# Mutating a minibinder against a Chloroflexota glutaredoxin

The target is a glutaredoxin from Chloroflexota.

Target sequence: MNARKQRIGAEEAWQMLSQAKEVYVVNGRKIQHWQPDETNKEAILAKAIGRSGNLRAPTIKIGDSYIVGFNEALYEEMM

Starting binder sequence: RNREIEILHLSEDENEYFALLFYKDGKPALIVFDPDKGKAYIFWGGKRFVIDFERYRNMSDEEIMKELKKIALKDGFEPVEASFKYYQ

A model of the two together, with the target as the first chain:
Amino acid sequence: MNARKQRIGAEEAWQMLSQAKEVYVVNGRKIQHWQPDETNKEAILAKAIGRSGNLRAPTIKIGDSYIVGFNEALYEEMM
Amino acid sequence: RNREIEILHLSEDENEYFALLFYKDGKPALIVFDPDKGKAYIFWGGKRFVIDFERYRNMSDEEIMKELKKIALKDGFEPVEASFKYYQ
Repeated sequence: MNARKQRIGAEEAWQMLSQAKEVYVVNGRKIQHWQPDETNKEAILAKAIGRSGNLRAPTIKIGDSYIVGFNEALYEEMM
Repeated sequence: RNREIEILHLSEDENEYFALLFYKDGKPALIVFDPDKGKAYIFWGGKRFVIDFERYRNMSDEEIMKELKKIALKDGFEPVEASFKYYQ
């Protein structure tokens, strides 16, 4: 599997993100946080999916949490 | 911090991150290369260590990755079997 070059559309992204207990999405200095369910699906995807229609990079799972986008302080805290 | 870590997605159309998963002293370490800033980060033990790769513009992705692995091994980080599965 070559995670570095995958394109992940909104449907596949939701199948991944909805399995986590927590989802964090980084937009610049702003970090938003949800416990994913059907009521917040559209809100999560609106932030997690880029203009290309694909899941933003990087995306990692630490414990029960997904992190979409890169933020040094968040990665430091979660690690 | 012995949380399980999975690297799931590293690129979108125009931005390609590299991430490597290692262990040191029984704790996971995540090494991330940020192509926009030309920097690599080692996250381990609730700390962040920064490596400046300003010259990465003249290095291929494979060369940068090889250098990051070399730095990690020199500092006592050990590769993680799962990261090889998800890493190019």

All structures and outcomes here are computed predictions that have not been tested by experiment.

## The loop after the binder's first strand

The first design puts isoleucine in place of both Leu8 and His9 of the binder. Leu8 rests against the target's Met16, Lys61 and Tyr66, and His9 against its Gln6, Ile8, Leu55, Ala57 and Thr59. In the presence of both mutations, predicted binding appears unaffected, so the starting binder remains the baseline. Position 9 loses contacts, but both isoleucines keep backbone hydrogen bonds to the target's Thr59, which may explain the tolerance.

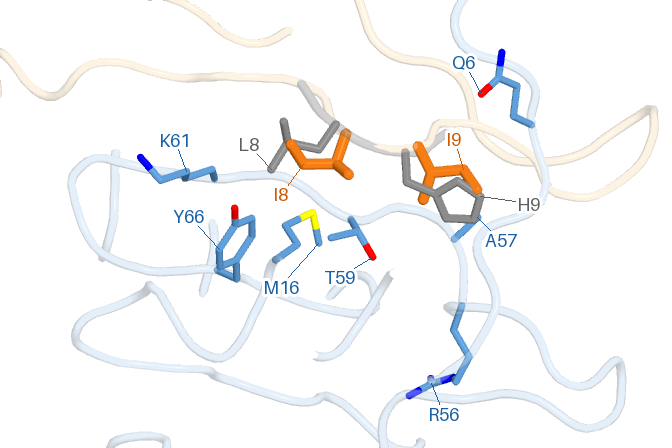
Isoleucines at binder positions 8 and 9 near the target's Met16, Thr59 and Tyr66, with old side chains gray, new ones orange and target residues blue. In every panel, a dashed line is a polar contact in that particular model; the text counts only contacts that most of the models share.

Next come alanine in place of Leu10, which grazes the target's Ala3, Ala57 and Pro58, and proline in place of Ala82, which has no lasting contact. Here's what the pair does: it raises predicted affinity, and both mutations enter the baseline. Ala10 sits against the target's Ala3, and binder Ser11 gains a backbone hydrogen bond to the target's Gln6. A smaller side chain may let the loop settle, though the proline could also contribute.

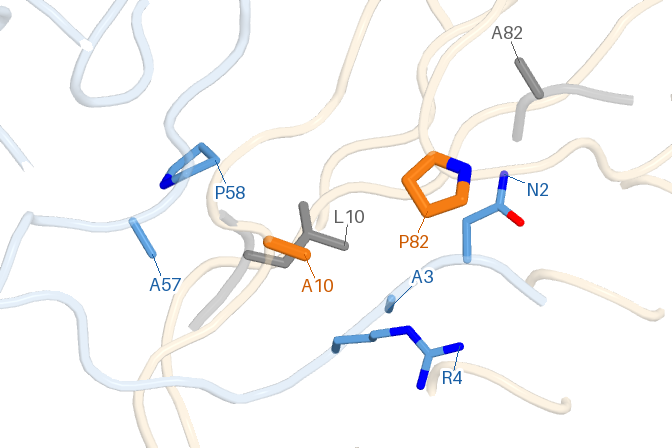
Alanine in place of Leu10 and proline in place of Ala82, with the target's Ala3, Ala57 and Pro58.

Tyrosine in place of Glu12 comes with serine in place of Leu21. Glu12 hydrogen-bonds to the target's Ser52 and Asn54, while Leu21 makes no stable contact. Computed for this pair: weaker binding. Neither new residue engages the target, so the lost glutamate hydrogen bonds are a plausible cause.

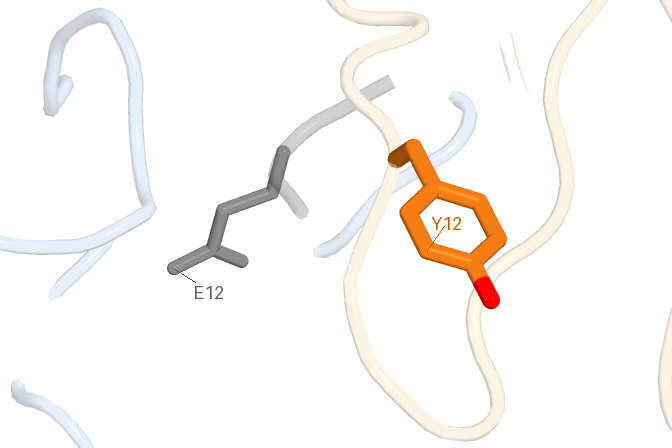
Tyrosine in place of Glu12, with the old binder overlaid on the new pose and no target residue near enough to draw.

Ser11 of the binder bonds through its backbone to the target's Gln6, and Glu14 brushes the target's Lys5. A variant with asparagine in place of Ser11 and proline in place of Glu14 is compared with the baseline, and its predicted binding is judged worse. The backbone bond survives, but binder His9 leaves the target's Gln6 and Ile8. Proline's rigidity may distort the loop.

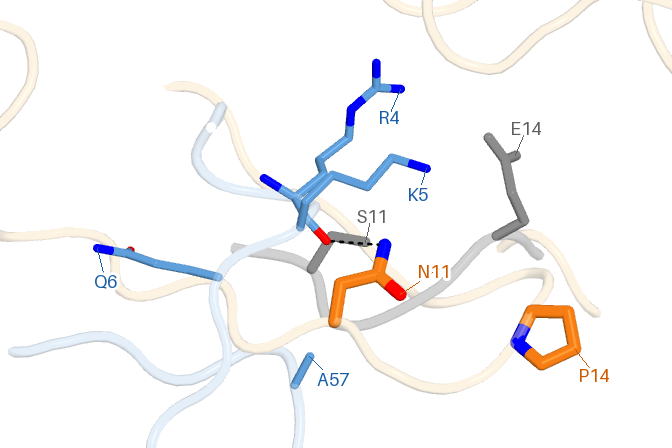
Asparagine in place of Ser11 and proline in place of Glu14, near the target's Lys5 and Gln6.

Another design tries aspartate in place of Ser11, tyrosine in place of Glu14 and phenylalanine in place of Gly46, which skims the target's Glu76 and Met79. With these mutations present, modelled binding appears diminished. Phe46 reaches the target's Glu77 and Met79, but position 11 loses its bond to the target's Gln6. The new packing apparently cannot offset a loosened loop.

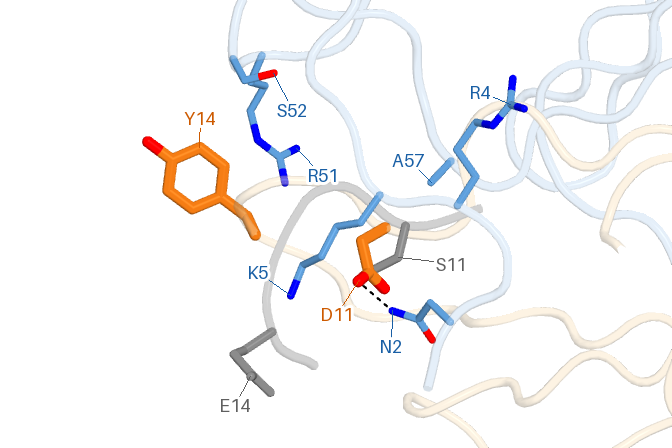
Aspartate in place of Ser11 and tyrosine in place of Glu14, with the target's Lys5, Arg51 and Ala57.

## The binder's sheet and the adjoining loop

Now tryptophan goes in place of Pro28, phenylalanine in place of Val32 and valine in place of Phe43. Pro28 only grazes the target's Met79. Val32 meets the target's Phe70 and Tyr75, and Phe43 covers both plus Glu72, Glu76 and Met79. Together, the mutations sharply lower predicted affinity. The binder shifts, Phe32 loses contact and Val43 retains only the target's Phe70. Trp28 reaches the same hydrophobic patch, but seemingly cannot replace the original fit.

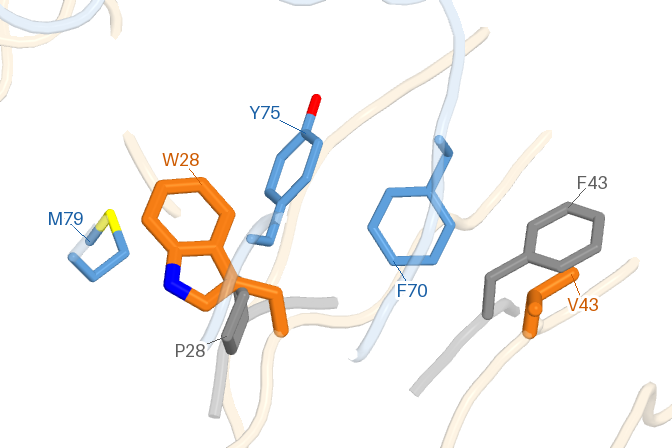
Valine in place of Phe43 and tryptophan in place of Pro28 by the target's Phe70, Tyr75 and Met79, with the old binder overlaid on the new pose.

Leucine in place of Ile5, which lies against the target's Ile62 and Met79, is paired with valine in place of Pro79, which has no lasting contact. Computed for these mutations: much weaker binding. Leu5 trades the target's Ile62 for Ile60, and binder Ser11 and Asp13 lose polar contacts. Isoleucine favors strands more than leucine does, and proline stiffens loops, so either mutation might unsettle the binder.

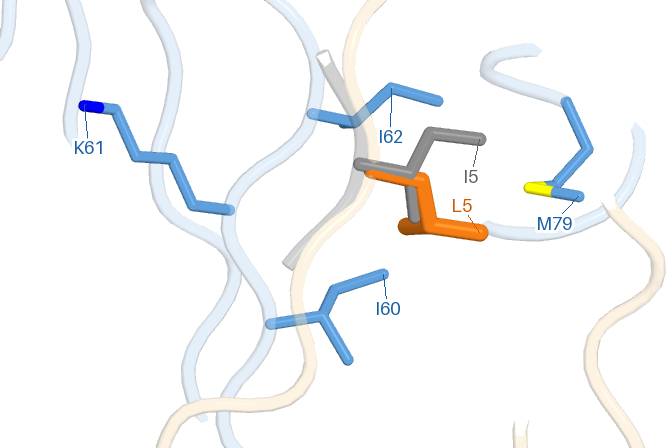
Leucine in place of Ile5, among the target's Ile60, Ile62 and Met79.

The next variant has glycine in place of Ser11, the backbone partner of the target's Gln6, and phenylalanine in place of Met65, which touches the target's Ala3. Against the baseline, its predicted binding is judged worse. Gly11 loses the hydrogen bond and Phe65 loses contact. Glycine's flexibility may make the loop harder to hold in position.

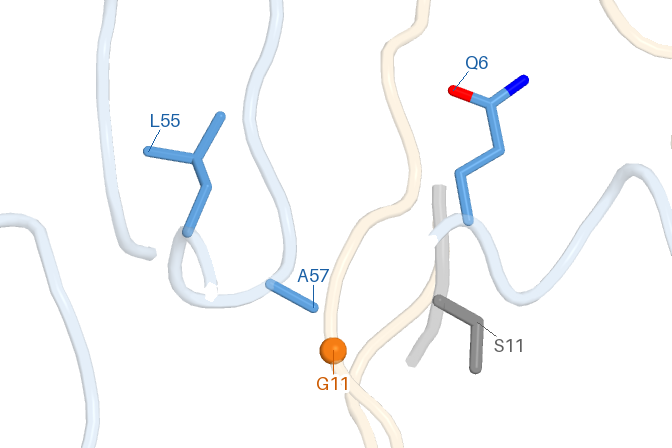
Glycine in place of Ser11 near the target's Gln6, Leu55 and Ala57, with the old binder overlaid on the new pose.

Glutamine in place of Leu8 accompanies phenylalanine in place of Leu30. Leu8 contacts the target's Met16, Thr59, Lys61 and Tyr66, and Leu30 its Tyr75 and Met79. In their presence, predicted binding appears greatly diminished. Gln8 gives up the target's Lys61 and Tyr66, while Phe30 exchanges its Tyr75 for Ile60. A polar amide probably suits the first hydrophobic site poorly, and a ring may misfit the second.

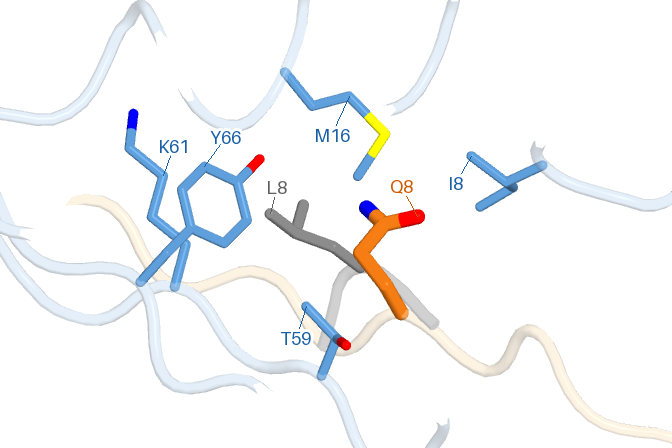
Glutamine in place of Leu8, with the target's Met16, Thr59, Lys61 and Tyr66.

Isoleucine in place of that same Leu8 now comes with methionine in place of Ala72 and tyrosine in place of Phe84, both without stable target contacts. Here's what the combination does: it raises predicted affinity, and all three mutations join the baseline. Ile8 keeps leucine's partners and adds the target's Ile60, Tyr84 meets its Arg4, and Met72 stays clear. Extra packing may help, but no mutation can be credited alone.

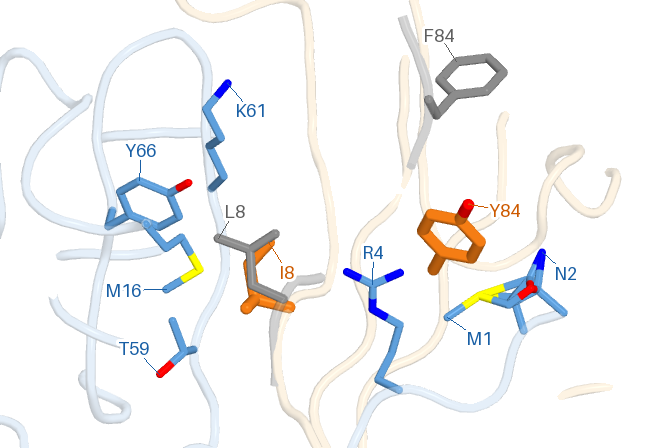
Isoleucine in place of Leu8 and tyrosine in place of Phe84, with the target's Arg4, Met16 and Tyr66.

## Around the target's Ala57 and Pro58

Binder Ser11 now only brushes the target's Gln6 and Ala57, and Asn15 has no lasting contact. Computed for alanine in place of Ser11 with serine in place of Asn15: weaker binding. Ala11 meets the target's Lys5 and Ser15 grazes its Ala57, but binder Lys37 and Tyr41 lose their polar bonds to the target's Glu72. The local contacts do not explain these distant losses.

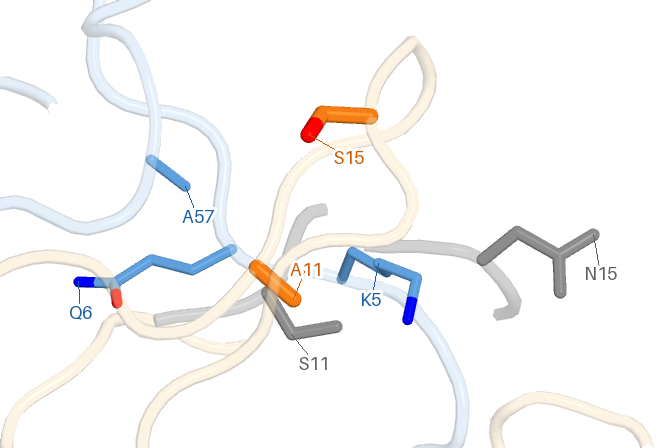
Alanine in place of Ser11 and serine in place of Asn15, near the target's Lys5, Gln6 and Ala57.

The following variant carries aspartate in place of Ala10, alanine in place of Glu12 and asparagine in place of Leu30. Ala10 and Glu12 lightly touch the target between Ser52 and Pro58, while Leu30 sits against its Tyr75 and Met79. Predicted binding is judged far worse than the baseline's. The binder moves, and Asn30 keeps only the target's Met79. A polar group on this hydrophobic patch is probably costly, though the loop mutations may share the blame.

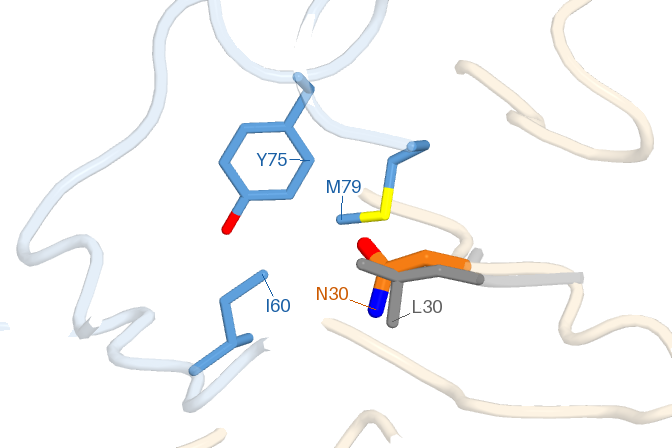
Asparagine in place of Leu30, beside the target's Ile60, Tyr75 and Met79.

Asparagine goes in place of Tyr17, whose ring lies against the target's Pro58 and Phe70, and phenylalanine in place of Pro28, at the fringe of the target's Met79. With both present, modelled binding appears diminished. Phe28 adds no firm contact, and Asn17 only skims the tyrosine's partners. A short amide likely cannot supply the broad surface that those target rings favor.

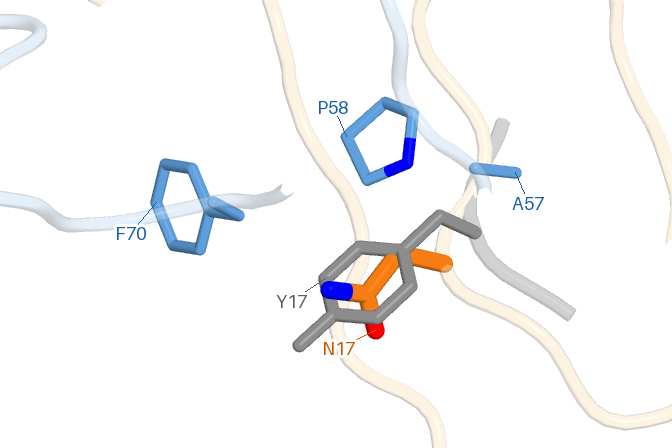
Asparagine in place of Tyr17, with the target's Ala57, Pro58 and Phe70.

## Along the target's strand and its flanks

Serine in place of Asn2, which has no stable contact, joins histidine in place of Ile8, which nestles among the target's Met16, Thr59, Ile60, Lys61 and Tyr66. The effect of this pair is to lower predicted affinity. The binder shifts, and His8 loses the target's Ile60 and Lys61. As with glutamine, a polar side chain seems a poor match here.

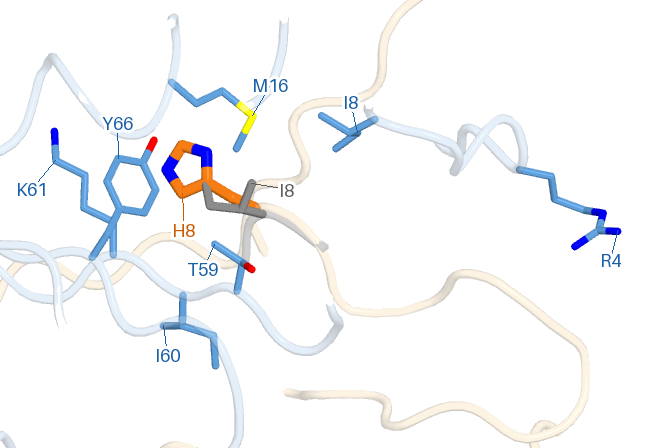
Histidine in place of Ile8, among the target's Met16, Ile60, Lys61 and Tyr66.

Lysine in place of Asp13 and asparagine in place of Asp36 alter loop residues that make no lasting contact in this baseline. Computed for the pair: tighter binding, so both are carried forward. Neither new residue engages the target, yet binder Ile7, His9 and Ala10 gain contacts with the target's Ile60, Gln6 and Leu55, respectively, while binder Ile8 loses some. The benefit may be indirect, and the contacts do not reveal its cause.

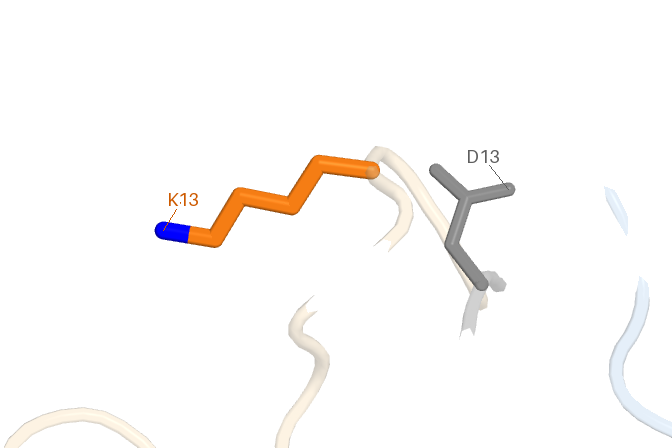
Lysine in place of Asp13, with the old binder overlaid on the new pose and no target residue within drawing range.

Binder Arg3 now has no stable contact, while Ile7 leans on the target's Ile60. The variant with histidine in place of Arg3 and tyrosine in place of Ile7 is judged worse in predicted binding. His3 grazes the target's Ile62 and Gly63, and Tyr7 touches its Pro58 as well as Ile60. These added contacts leave the decline unexplained.

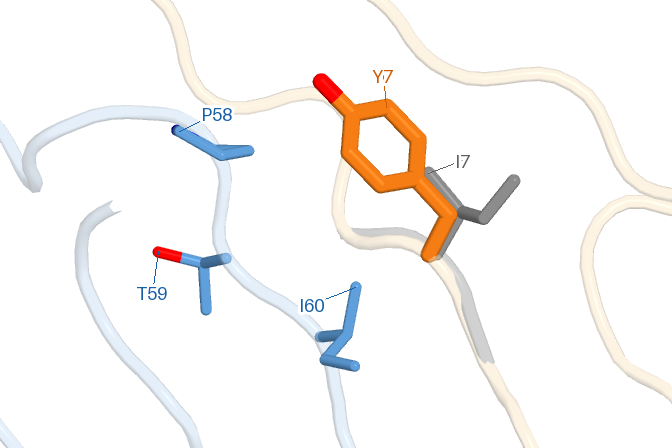
Tyrosine in place of Ile7, next to the target's Pro58, Thr59 and Ile60.

Arginine then goes in place of both Glu6 and Leu30. Glu6 pairs through its backbone with the target's Lys61, and Leu30 contacts its Ile60, Tyr75 and Met79. In the presence of the arginines, predicted binding appears severely diminished. No reliable bound arrangement emerges, so new contacts cannot be read. Arg30 would presumably bury a charge in a hydrophobic patch, and Arg6 might repel the target's Lys61.

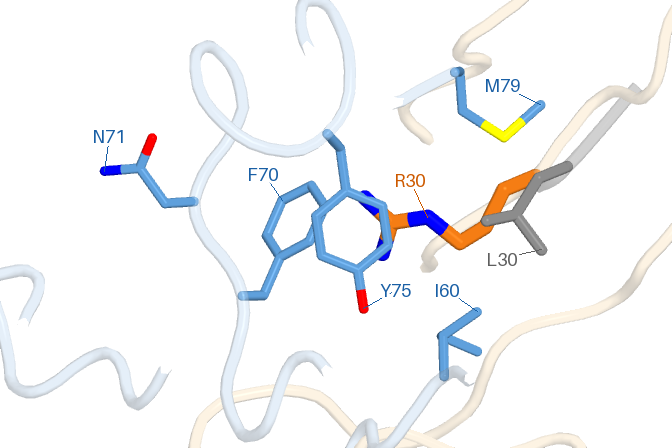
Arginine in place of Leu30, overlaid on the earlier pose, with the target's Ile60, Tyr75 and Met79.

Leucine in place of Arg3 and serine in place of Asn15, both lacking stable contacts, come with isoleucine in place of His9, which touches the target's Ala3 and bonds to its Gln6 backbone. Here's what they do: they lower predicted affinity. The binder shifts, Leu3 meets the target's Ile62, and Ile9 pairs with its Thr59. Binder positions 9 and 11 both lose their bonds to the target's Gln6, which may matter more in this baseline than in the starting binder.

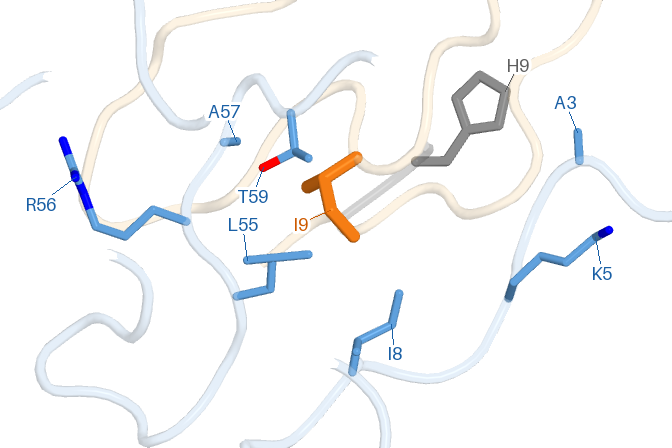
Isoleucine in place of His9, with the target's Ala3, Leu55, Ala57 and Thr59.

Valine in place of Ala10, which touches the target's Leu55, is combined with histidine in place of Phe43, which spans its Phe70, Glu72, Tyr75, Glu76 and Met79. Computed for this design: much weaker binding. The binder shifts, Val10 leaves the target's Leu55, and His43 loses its Phe70, Glu72 and Tyr75. Like valine earlier, histidine probably offers too little hydrophobic surface at position 43, though crowding at position 10 may contribute.

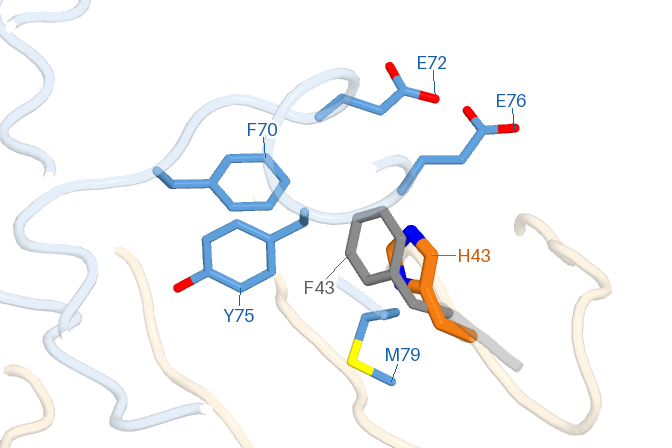
Histidine in place of Phe43, with the target's Phe70, Glu72, Tyr75, Glu76 and Met79.

## What the target wants from a binder

The best design overall is the baseline carrying Ile8, Ala10, Lys13, Asn36, Met72, Pro82 and Tyr84. It is predicted to bind far better than the starting binder, with a confidently modelled interface.

Final binder sequence: RNREIEIIHASEKENEYFALLFYKDGKPALIVFDPNKGKAYIFWGGKRFVIDFERYRNMSDEEIMKELKKIMLKDGFEPVEPSYKYYQ

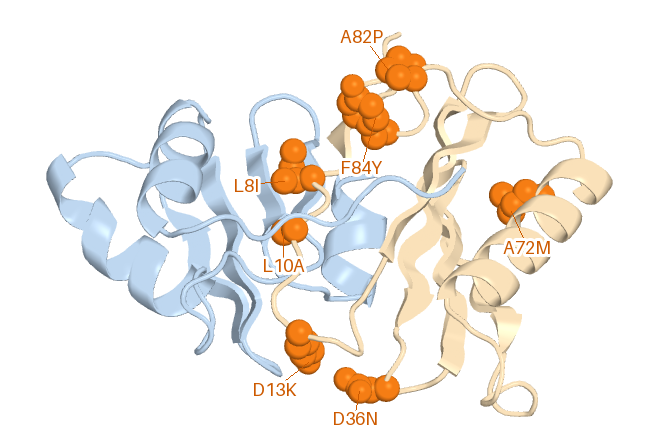
The final complex, with the target pale blue, the binder pale orange and side chains that differ from the start as orange spheres.

Because mutations come in groups, preferences at single positions are inferences. The predictions favor a backbone that pairs with the target: binder Glu4, Glu6 and Ile8 bond to the target's Gly63, Lys61 and Thr59, and binder His9 and Ser11 to its Gln6. Along this stretch they favor isoleucine at positions 5 and 7, an aliphatic residue at 8, a small one at 10, serine at 11 and glutamate at 12, facing the target's Ser52.

They also favor closely fitted hydrophobic cover for the target's Pro58, Ile60, Phe70, Tyr75 and Met79, from aromatic Tyr17, Tyr41 and Phe43 and aliphatic Leu30 and Val32 on the binder. At the rim, binder Arg48 forms salt bridges with the target's Glu72 and Glu76, and binder Asp61 with its Lys5, though neither binder residue is ever varied.

The predictions argue against polar side chains at binder positions 8, 17 and 30, extra bulk at 10, 30 or 32, a smaller residue at 43, and replacing Ser11.